# Tuning a nanobody against a Salinimicrobium collagen-like protein

The starting design is a 118-residue nanobody that sits against several strands and adjoining loops of a collagen-like protein from Salinimicrobium. All structures and binding outcomes here are computed, not measured.

Target: MKKIFFLFALVSFSLTSCSDDGEVGPQGPPGQPGVNILGQTFGDLTARNFTFDSDFNLYNHFFQIPADVEIYESDAILAYRLEVIDNVETWNLLPKSYFLEDGRIIQYSFNHTDEDVEVLITGNFDLETLSEDYLQNQYFKFVVVPSEFIDEMSIDISDHDAVMQALDIQ

Starting binder: QVQLQESGGGLVQAGGSLRLSCAASGSISSIFAMGWYRQAPGKEREFVAAILIDGETGYADSVKGRFTISRDNAKNTVYLQMNSLKPEDTAVYYCAVNEDVTKPWEYWGQGTQVTVSS

Structure prediction before any mutation:
């Protein structure tokens, strides 16, 4: 009697966990409790160049969310920017601010819809004067995660490697 | 409107220390950045240090390792701990704030005199 109930519960959990793992885009809502819902990534293989918007004194760039990536209301998007210093690569969580010379500040930030992500560069000075080092050949990674998963795991989302490991993303 | 009140300036011997503070009052919805500039007689106003709402800091090269900026978000107050002071640190020190990253430094204090004697 007890062994049959445990076996039935385990079978229920296994029915929903495999289809969303590592695949391009989840196909539907999260399954039963105990389903291993893994994150998805996009955007990180293509260098991006920003475009100046003089009306708002900002730079922006739009990323299309791949058609096979499904974003549900309970999901979160995390965004990371690649920095390479002395051949060491780091993925730094957005929003991220940088001090430039003479009290100048820029910030990379983002927003999204269900179809795209907009990355923005804003700052406290005339951004038309911003060095191309911040504008050309920029790399970003977007990670789609269930927000409850982050809270339950007590993961520091600023730690890119911890997030990727917890979501079993390579 | 935001009003800024600096304090902590004064006369100090070279090698000494001072702690400046600046309290912001008035419109309170958020203060993105708080910072310090200084101006010596006959010179342009120059950046000293700033701190963002998330705790990120920036320093002018001339003060790195000697000055430490901090903020108390509950009091809307920024502090500048100035150690190992030199005669070339003599200036009027101005507090500045902005409400978001898209804006220049919007609000400025009246300034507090720091004089470092040799």
């Amino acid at each position: 009697m007890k062994k049959i109930f445990f076996l039935f519960a385990l079978v229920s959990f296994s029915l929903t966990s495999c289809s969303d793992d590592g695949e391009v885009g989840p196909q539907g809502p999260p399954g039963q409790p105990g389903v291993n819902i893994l994150g998805q990534t996009f955007g990180d293989l293509t260098a991006r160049n920003f475009t100046f918007d003089s009306d708002f004194n900002l730079y922006n760039h739009f990323f299309q969310i791949p058609a096979d990536v499904e974003i549900y209301e309970s999901d979160a998007i995390l965004a990371y920017r690649l920095e390479v210093i002395d051949n060491v690569e780091t993925w730094n969580l957005l929003p991220k601010s940088y001090f430039l010379e003479d009290g100048r500040i820029i910030q990379y930030s983002f927003n999204h819809t269900d179809e795209d992500v907009e990355v923005l560069i804003t700052g406290n000075f005339d951004l038309e004067t911003l060095s191309e080092d911040y504008l050309q050949n920029q790399y970003f990674k977007f990670v789609v995660v269930p927000s409850e998963f982050i809270d339950e795991m007590s993961i520091d989302i600023s730690d890119h490697d911890a997030v990727m490991q917890a979501l079993d993303i390579q | 409107q935001v009003q800024l009140q600096e304090s902590g300036g004064g006369l100090v011997q070279a090698g000494g220390s001072l702690r400046l503070s600046c309290a912001a009052s008035g419109s309170i919805s958020s203060i993105f950045a708080m910072g310090w500039y200084r101006q010596a007689p006959g010179k342009e106003r120059e950046f000293v240090a700033a701190i963002l709402i998330d705790g990120e800091t920036g320093y002018a090269d001339s003060v790195k390792g000697r000055f430490t900026i901090s903020r108390d978000n509950a009091k809307n107050t920024v502090y500048l701990q100035m150690n190992s002071l030199k005669p070339e640190d003599t200036a009027v020190y101005y507090c500045a704030v902005n409400e978001d990253v898209t804006k220049p430094w919007e609000y400025w204090g009246q300034g507090t005199q720091v004089t470092v004697s040799s």

Numbering is sequential along each chain, with no antibody scheme. The binder's CDR2 residues Ala50, Leu52 and Glu56 gather around target Phe99, and Leu52 also reaches target Ile105. Framework Phe47 rests on target Asp102 and Gly103. In CDR3, Val101 lies against target Ile105 and Gln107 and makes a backbone-to-backbone hydrogen bond with target Asn124, while Thr102 meets target Thr122.

## 1. Asparagine 98 to leucine

Asn98 in CDR3 only grazes target Asn124. Provided leucine is present, the binder's hold is predicted to tighten.

Leu98 packs against that asparagine. Binder Phe32 also gains contact with target Ile105, and binder Trp105 hydrogen-bonds to the backbone of target Gly103. Leucine plausibly fills a gap and helps seat its neighbours. This becomes the running best.

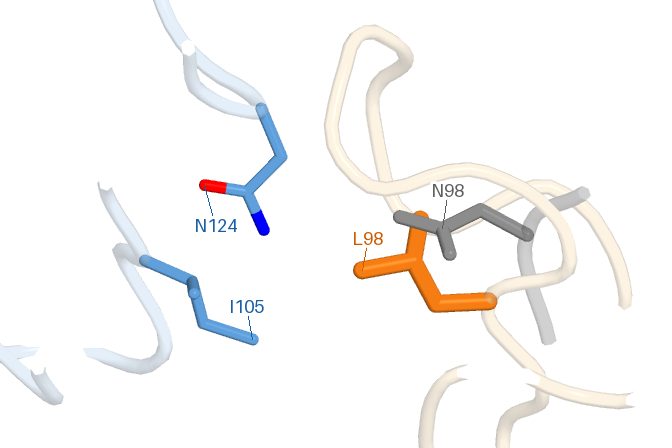
Asparagine 98 (gray) to leucine (orange), with target Ile105 and Asn124 in blue. Here and below, any dashes link polar atoms that lie close in one sampled model; only those that persist from model to model count as bonds in the text.

## 2. Leucine 52 to tyrosine, leucine 98 to phenylalanine

These leucines contact target Phe99 and Asn124, respectively. The substitutions likely make the nanobody a far looser binder than the running best.

No reliable pose emerges. Two larger rings may crowd the interface, though neither can be blamed individually.

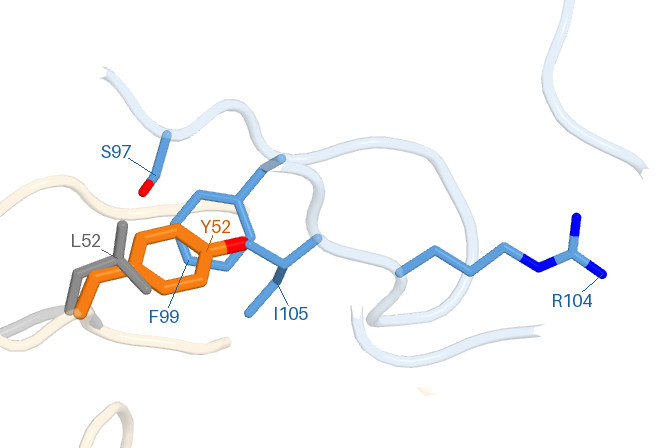
Leucine 52 to tyrosine, overlaid on the earlier pose near target Phe99 and Ile105.

## 3. Alanine 50 to leucine, leucine 52 to phenylalanine

Both CDR2 residues rest on target Phe99. Should the binder carry this pair, its predicted affinity will fall.

Leu50 now reaches target Ile105 too, and Phe52 spreads across target Ser97, Tyr98, Phe99 and Ile105. Binder Glu56 leaves target Phe99 for a salt bridge with target Lys96. The added contacts do not explain the loss, although extra bulk might strain the fit.

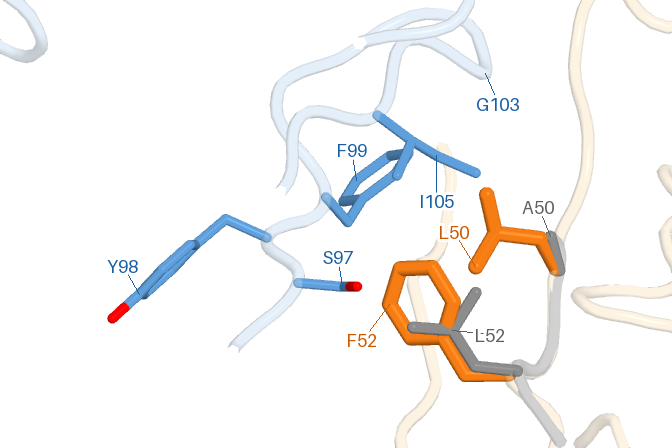
Alanine 50 to leucine and leucine 52 to phenylalanine, near target Ser97, Phe99 and Ile105.

## 4. Tryptophan 105 to asparagine

Trp105 in CDR3 hydrogen-bonds to the backbone of target Gly103. If the binder takes on asparagine, its modelled engagement will be severely impaired.

Asn105 finds no stable contact, the pose shifts, and binder Val101 loses its backbone bond to target Asn124. The large indole ring probably braces CDR3 as well as donating a hydrogen bond.

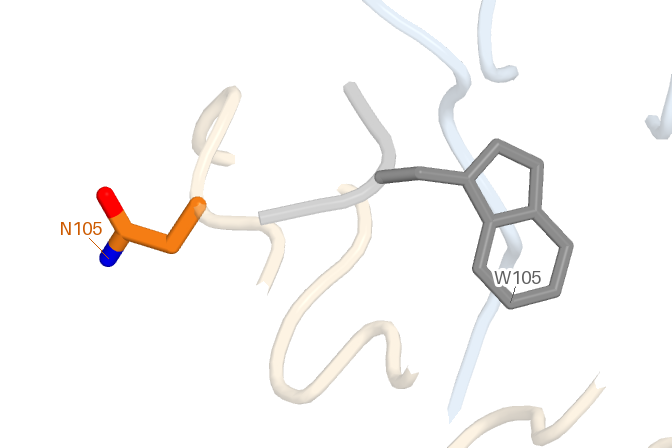
Tryptophan 105 to asparagine, with the old binder overlaid on the new pose and no target residue near enough to draw.

## 5. Phenylalanine 32 to tyrosine, leucine 98 to glutamate

Phe32 in CDR1 leans on target Ile105, and binder Leu98 on target Asn124. This variant, set against the running best, is computed to be a much weaker binder.

Tyr32 hydrogen-bonds to target Ser97, while Glu98 hardly reaches target Asn124. Trading nonpolar packing for polar groups may be the cost, but their effects are not separated.

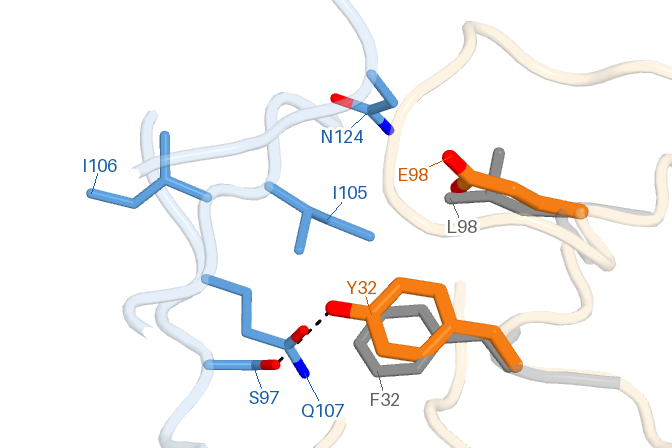
Phenylalanine 32 to tyrosine and leucine 98 to glutamate near target Ser97, Ile105 and Asn124, with the old binder overlaid on the new pose.

## 6. Glutamate 56 to methionine, valine 101 to isoleucine

Binder Glu56 touches target Phe99, and binder Val101 touches target Ile105 and Gln107. Provided both substitutions are present, the binder's hold is expected to tighten.

Met56 covers target Ser97 and Phe99. Ile101 keeps the backbone bond and lies against target Ile105 and Gly123, although binder Phe32 eases off that target isoleucine. More hydrophobic surface probably suits this patch, with the credit belonging to the pair. Both join Leu98 in the running best.

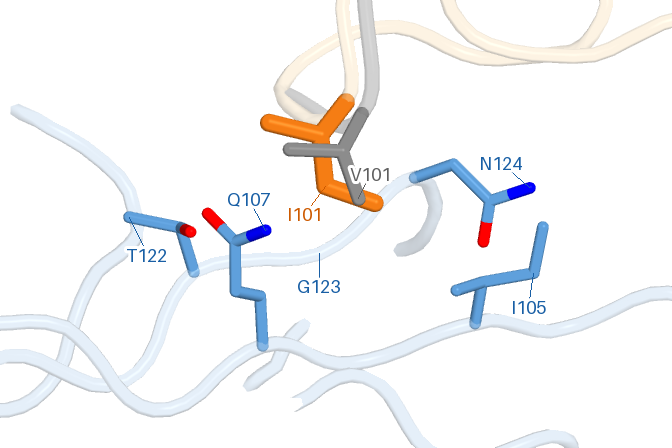
Valine 101 to isoleucine, among target Ile105, Gln107, Gly123 and Asn124.

## 7. Threonine 102 to aspartate

Binder Thr102 sits on target Thr122. Should the binder carry aspartate, its predicted affinity will hold about steady.

The aspartate merely brushes target Gly123, while binder Ile101 picks up target Gln107, perhaps offsetting the lost packing. The running best keeps threonine.

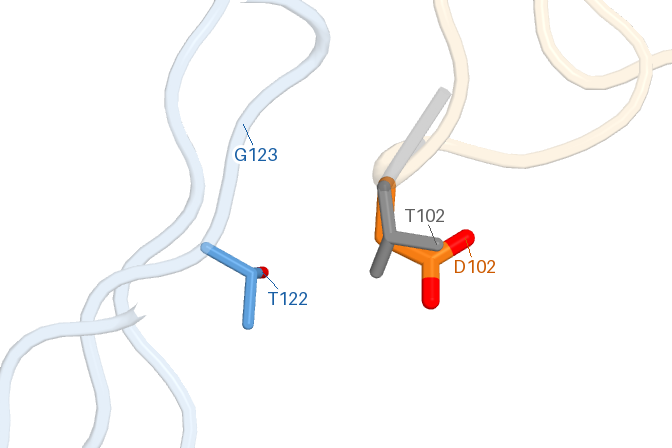
Threonine 102 to aspartate, beside target Thr122 and Gly123.

## 8. Phenylalanine 32 to histidine, leucine 98 to isoleucine

Binder Phe32 now skims target Ser97, Ile105 and Gln107, while binder Leu98 meets target Asn124. If the binder takes on both substitutions, its computed engagement will be greatly impaired.

His32 hydrogen-bonds to target Ser97 and Ile98 retains leucine's contact, but binder Met56 loses target Ser97 and binder Ile101 loses target Gly123. Either histidine's polarity or isoleucine's branching near the backbone could disturb the surrounding fit.

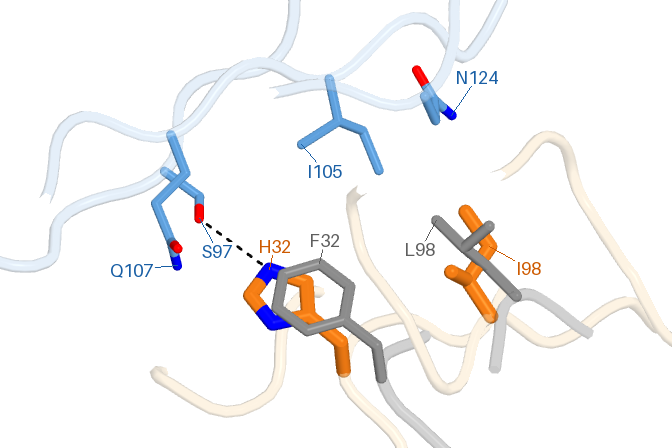
Phenylalanine 32 to histidine and leucine 98 to isoleucine, with target Ser97, Ile105 and Asn124.

## 9. Isoleucine 101 to glutamine, threonine 102 to asparagine

These CDR3 neighbours cover target Ile105, Gly123 and Thr122. Set against the running best, the variant is predicted to bind far more weakly.

Gln101 hydrogen-bonds to target Gln107, and Asn102 to target Thr122, but isoleucine's packing is gone. Amides must shed water to form such bonds, so they may repay little of that loss.

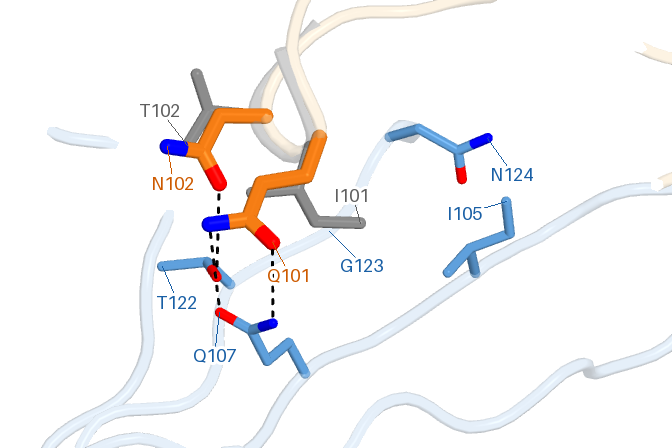
Isoleucine 101 to glutamine and threonine 102 to asparagine, facing target Ile105, Gln107 and Thr122.

## 10. Threonine 102 to aspartate, tryptophan 105 to glutamate

Binder Thr102 contacts target Thr122, and binder Trp105 bonds to target Gly103. The pair likely makes the nanobody a looser binder than the running best.

The aspartate touches target Phe5, Glu105 has no steady partner, and binder Ile101 loses its backbone bond. Since aspartate alone is tolerated in step 7, replacing tryptophan is the probable cause.

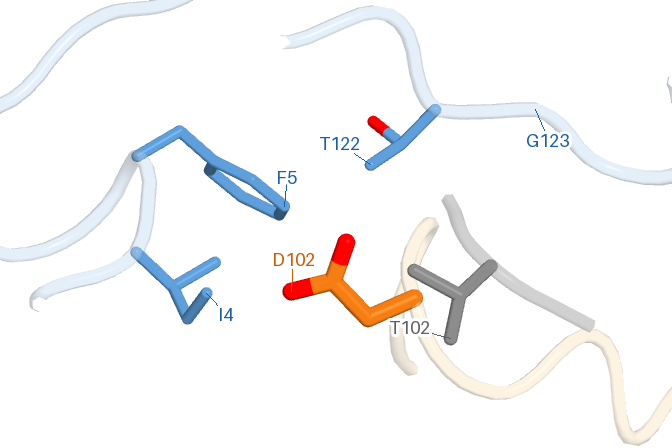
Threonine 102 to aspartate, with target Phe5, Thr122 and Gly123.

## 11. Threonine 57 to tyrosine

Thr57 in CDR2 makes only glancing contact with target Phe99. Should the binder carry tyrosine, its affinity is expected to fall.

Tyr57 makes no better contact, and neighbouring Met56 comes away from target Ser97 and Phe99. The ring seems to unsettle useful packing without supplying any.

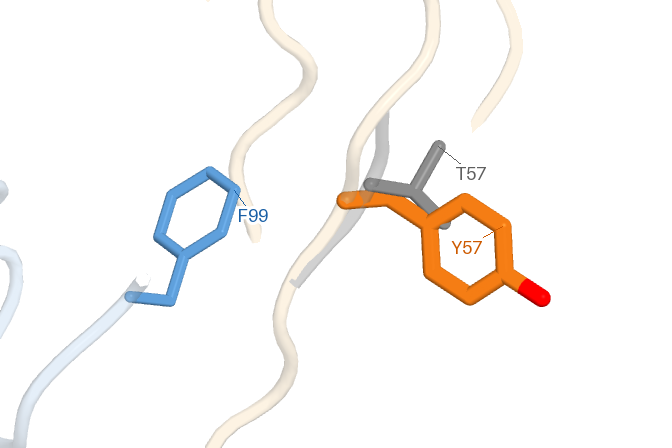
Threonine 57 to tyrosine, near target Phe99.

## 12. Isoleucine 101 to glutamine

Binder Ile101 nestles against target Ile105 and Gly123. If the binder takes on glutamine alone, its predicted engagement will be impaired.

Gln101 keeps the backbone bond and hydrogen-bonds to target Gln107 and Thr122, but gives up isoleucine's packing, which apparently matters more. Binder Met56 also loses target Ser97. The larger drop in step 9 suggests that Asn102 adds a penalty alongside glutamine.

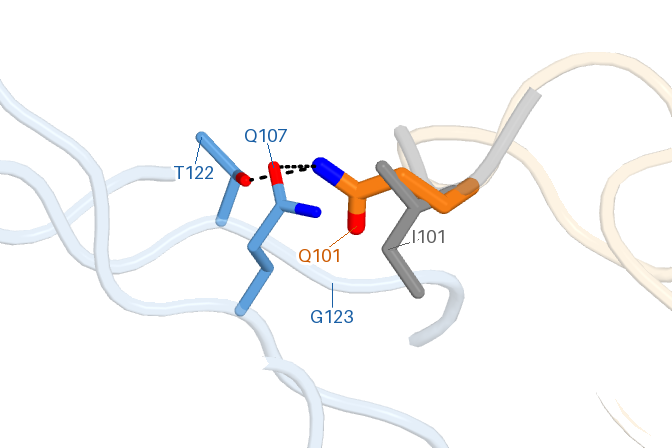
Isoleucine 101 to glutamine near target Gln107, Thr122 and Gly123, with the old binder overlaid on the new pose.

## 13. Glycine 58 to valine, threonine 102 to serine

Gly58 in CDR2 scarcely meets target Phe99, while binder Thr102 rests on target Thr122. This variant, set against the running best, is modelled as a much weaker binder.

Val58 gains packing against target Phe99, but Ser102 only grazes target Gly123 and Asn124, and binder Met56 loses target Ser97. Glycine's backbone freedom or threonine's methyl group may be missed; this step cannot distinguish them.

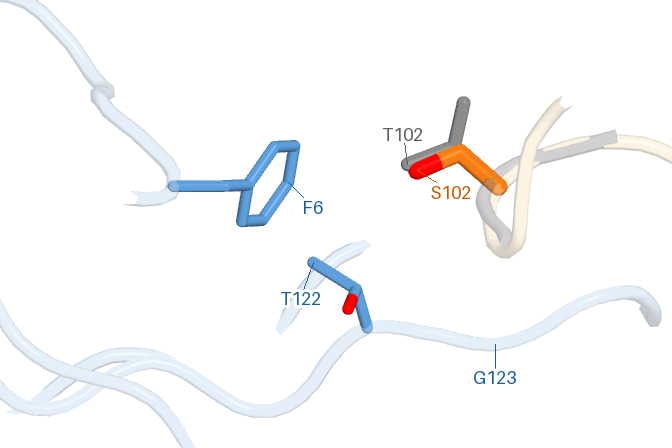
Threonine 102 to serine, with target Phe6, Thr122 and Gly123.

## 14. Tryptophan 105 to proline

Binder Trp105 supplies the hydrogen bond to target Gly103. Provided proline replaces it, the binder's hold is predicted to loosen sharply.

Pro105 makes no lasting contact, and binder Leu98 slips off target Asn124. Proline cannot donate the bond and restricts the backbone, so the result again fits a bracing role for tryptophan.

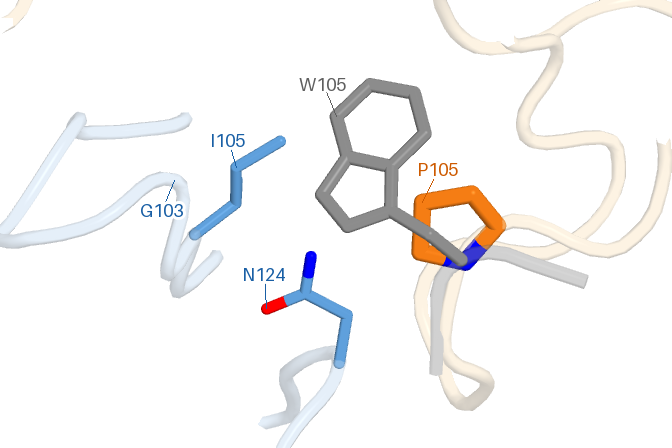
Tryptophan 105 to proline, near target Gly103, Ile105 and Asn124.

## 15. Leucine 52 to phenylalanine, isoleucine 101 to leucine

Binder Leu52 contacts target Phe99, and binder Ile101 contacts target Ile105, Gly123 and Asn124. These substitutions likely make the nanobody a far looser binder than the running best.

The pose is too uncertain to read contacts. Every variant with an aromatic at position 52 fares worse, hinting at limited room, but each carries a second substitution.

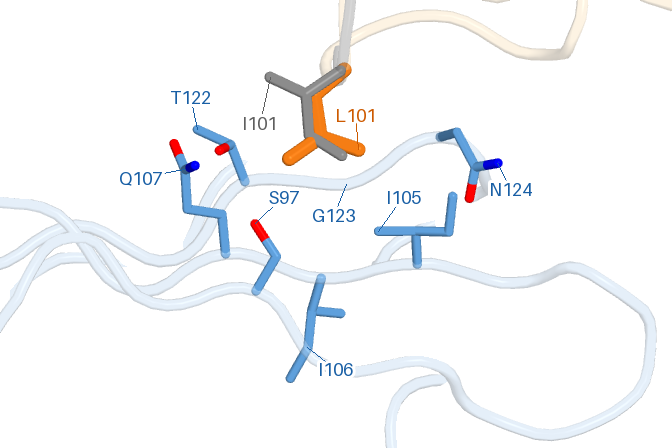
Isoleucine 101 to leucine, with target Ile105, Gln107, Gly123 and Asn124.

## What this target wants

The overall best comes from step 6, carrying asparagine 98 to leucine, glutamate 56 to methionine and valine 101 to isoleucine. It is predicted to bind far better than the start, through a confidently modelled interface.

Final binder: QVQLQESGGGLVQAGGSLRLSCAASGSISSIFAMGWYRQAPGKEREFVAAILIDGMTGYADSVKGRFTISRDNAKNTVYLQMNSLKPEDTAVYYCAVLEDITKPWEYWGQGTQVTVSS

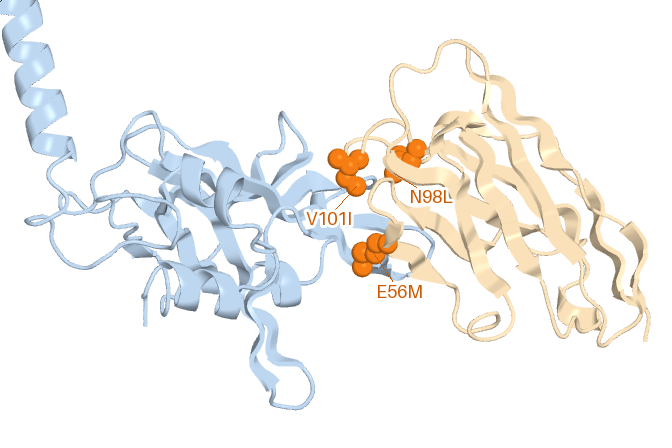
The final complex, with the target pale blue, the binder pale orange and the substituted side chains as orange spheres.

The predictions favor nonpolar side chains of modest size: binder Ala50, Leu52 and Met56 around target Phe99, binder Ile101 against target Ile105 and Gly123, and binder Leu98 against target Asn124. Hydrogen bonds to the target's backbone complete the site, from binder Trp105 to Gly103, binder Ile101 to Asn124, and framework Tyr37 to Asp102, where framework Phe47 also packs. Binder position 102 accepts aspartate without predicted gain.

They disfavor replacing Trp105, putting glutamine at 101 or putting tyrosine at 57. Paired substitutions also caution against aromatics at 52 and against altering Phe32, Gly58 or Leu98. In these models, new side-chain hydrogen bonds do not make up for lost hydrophobic fit.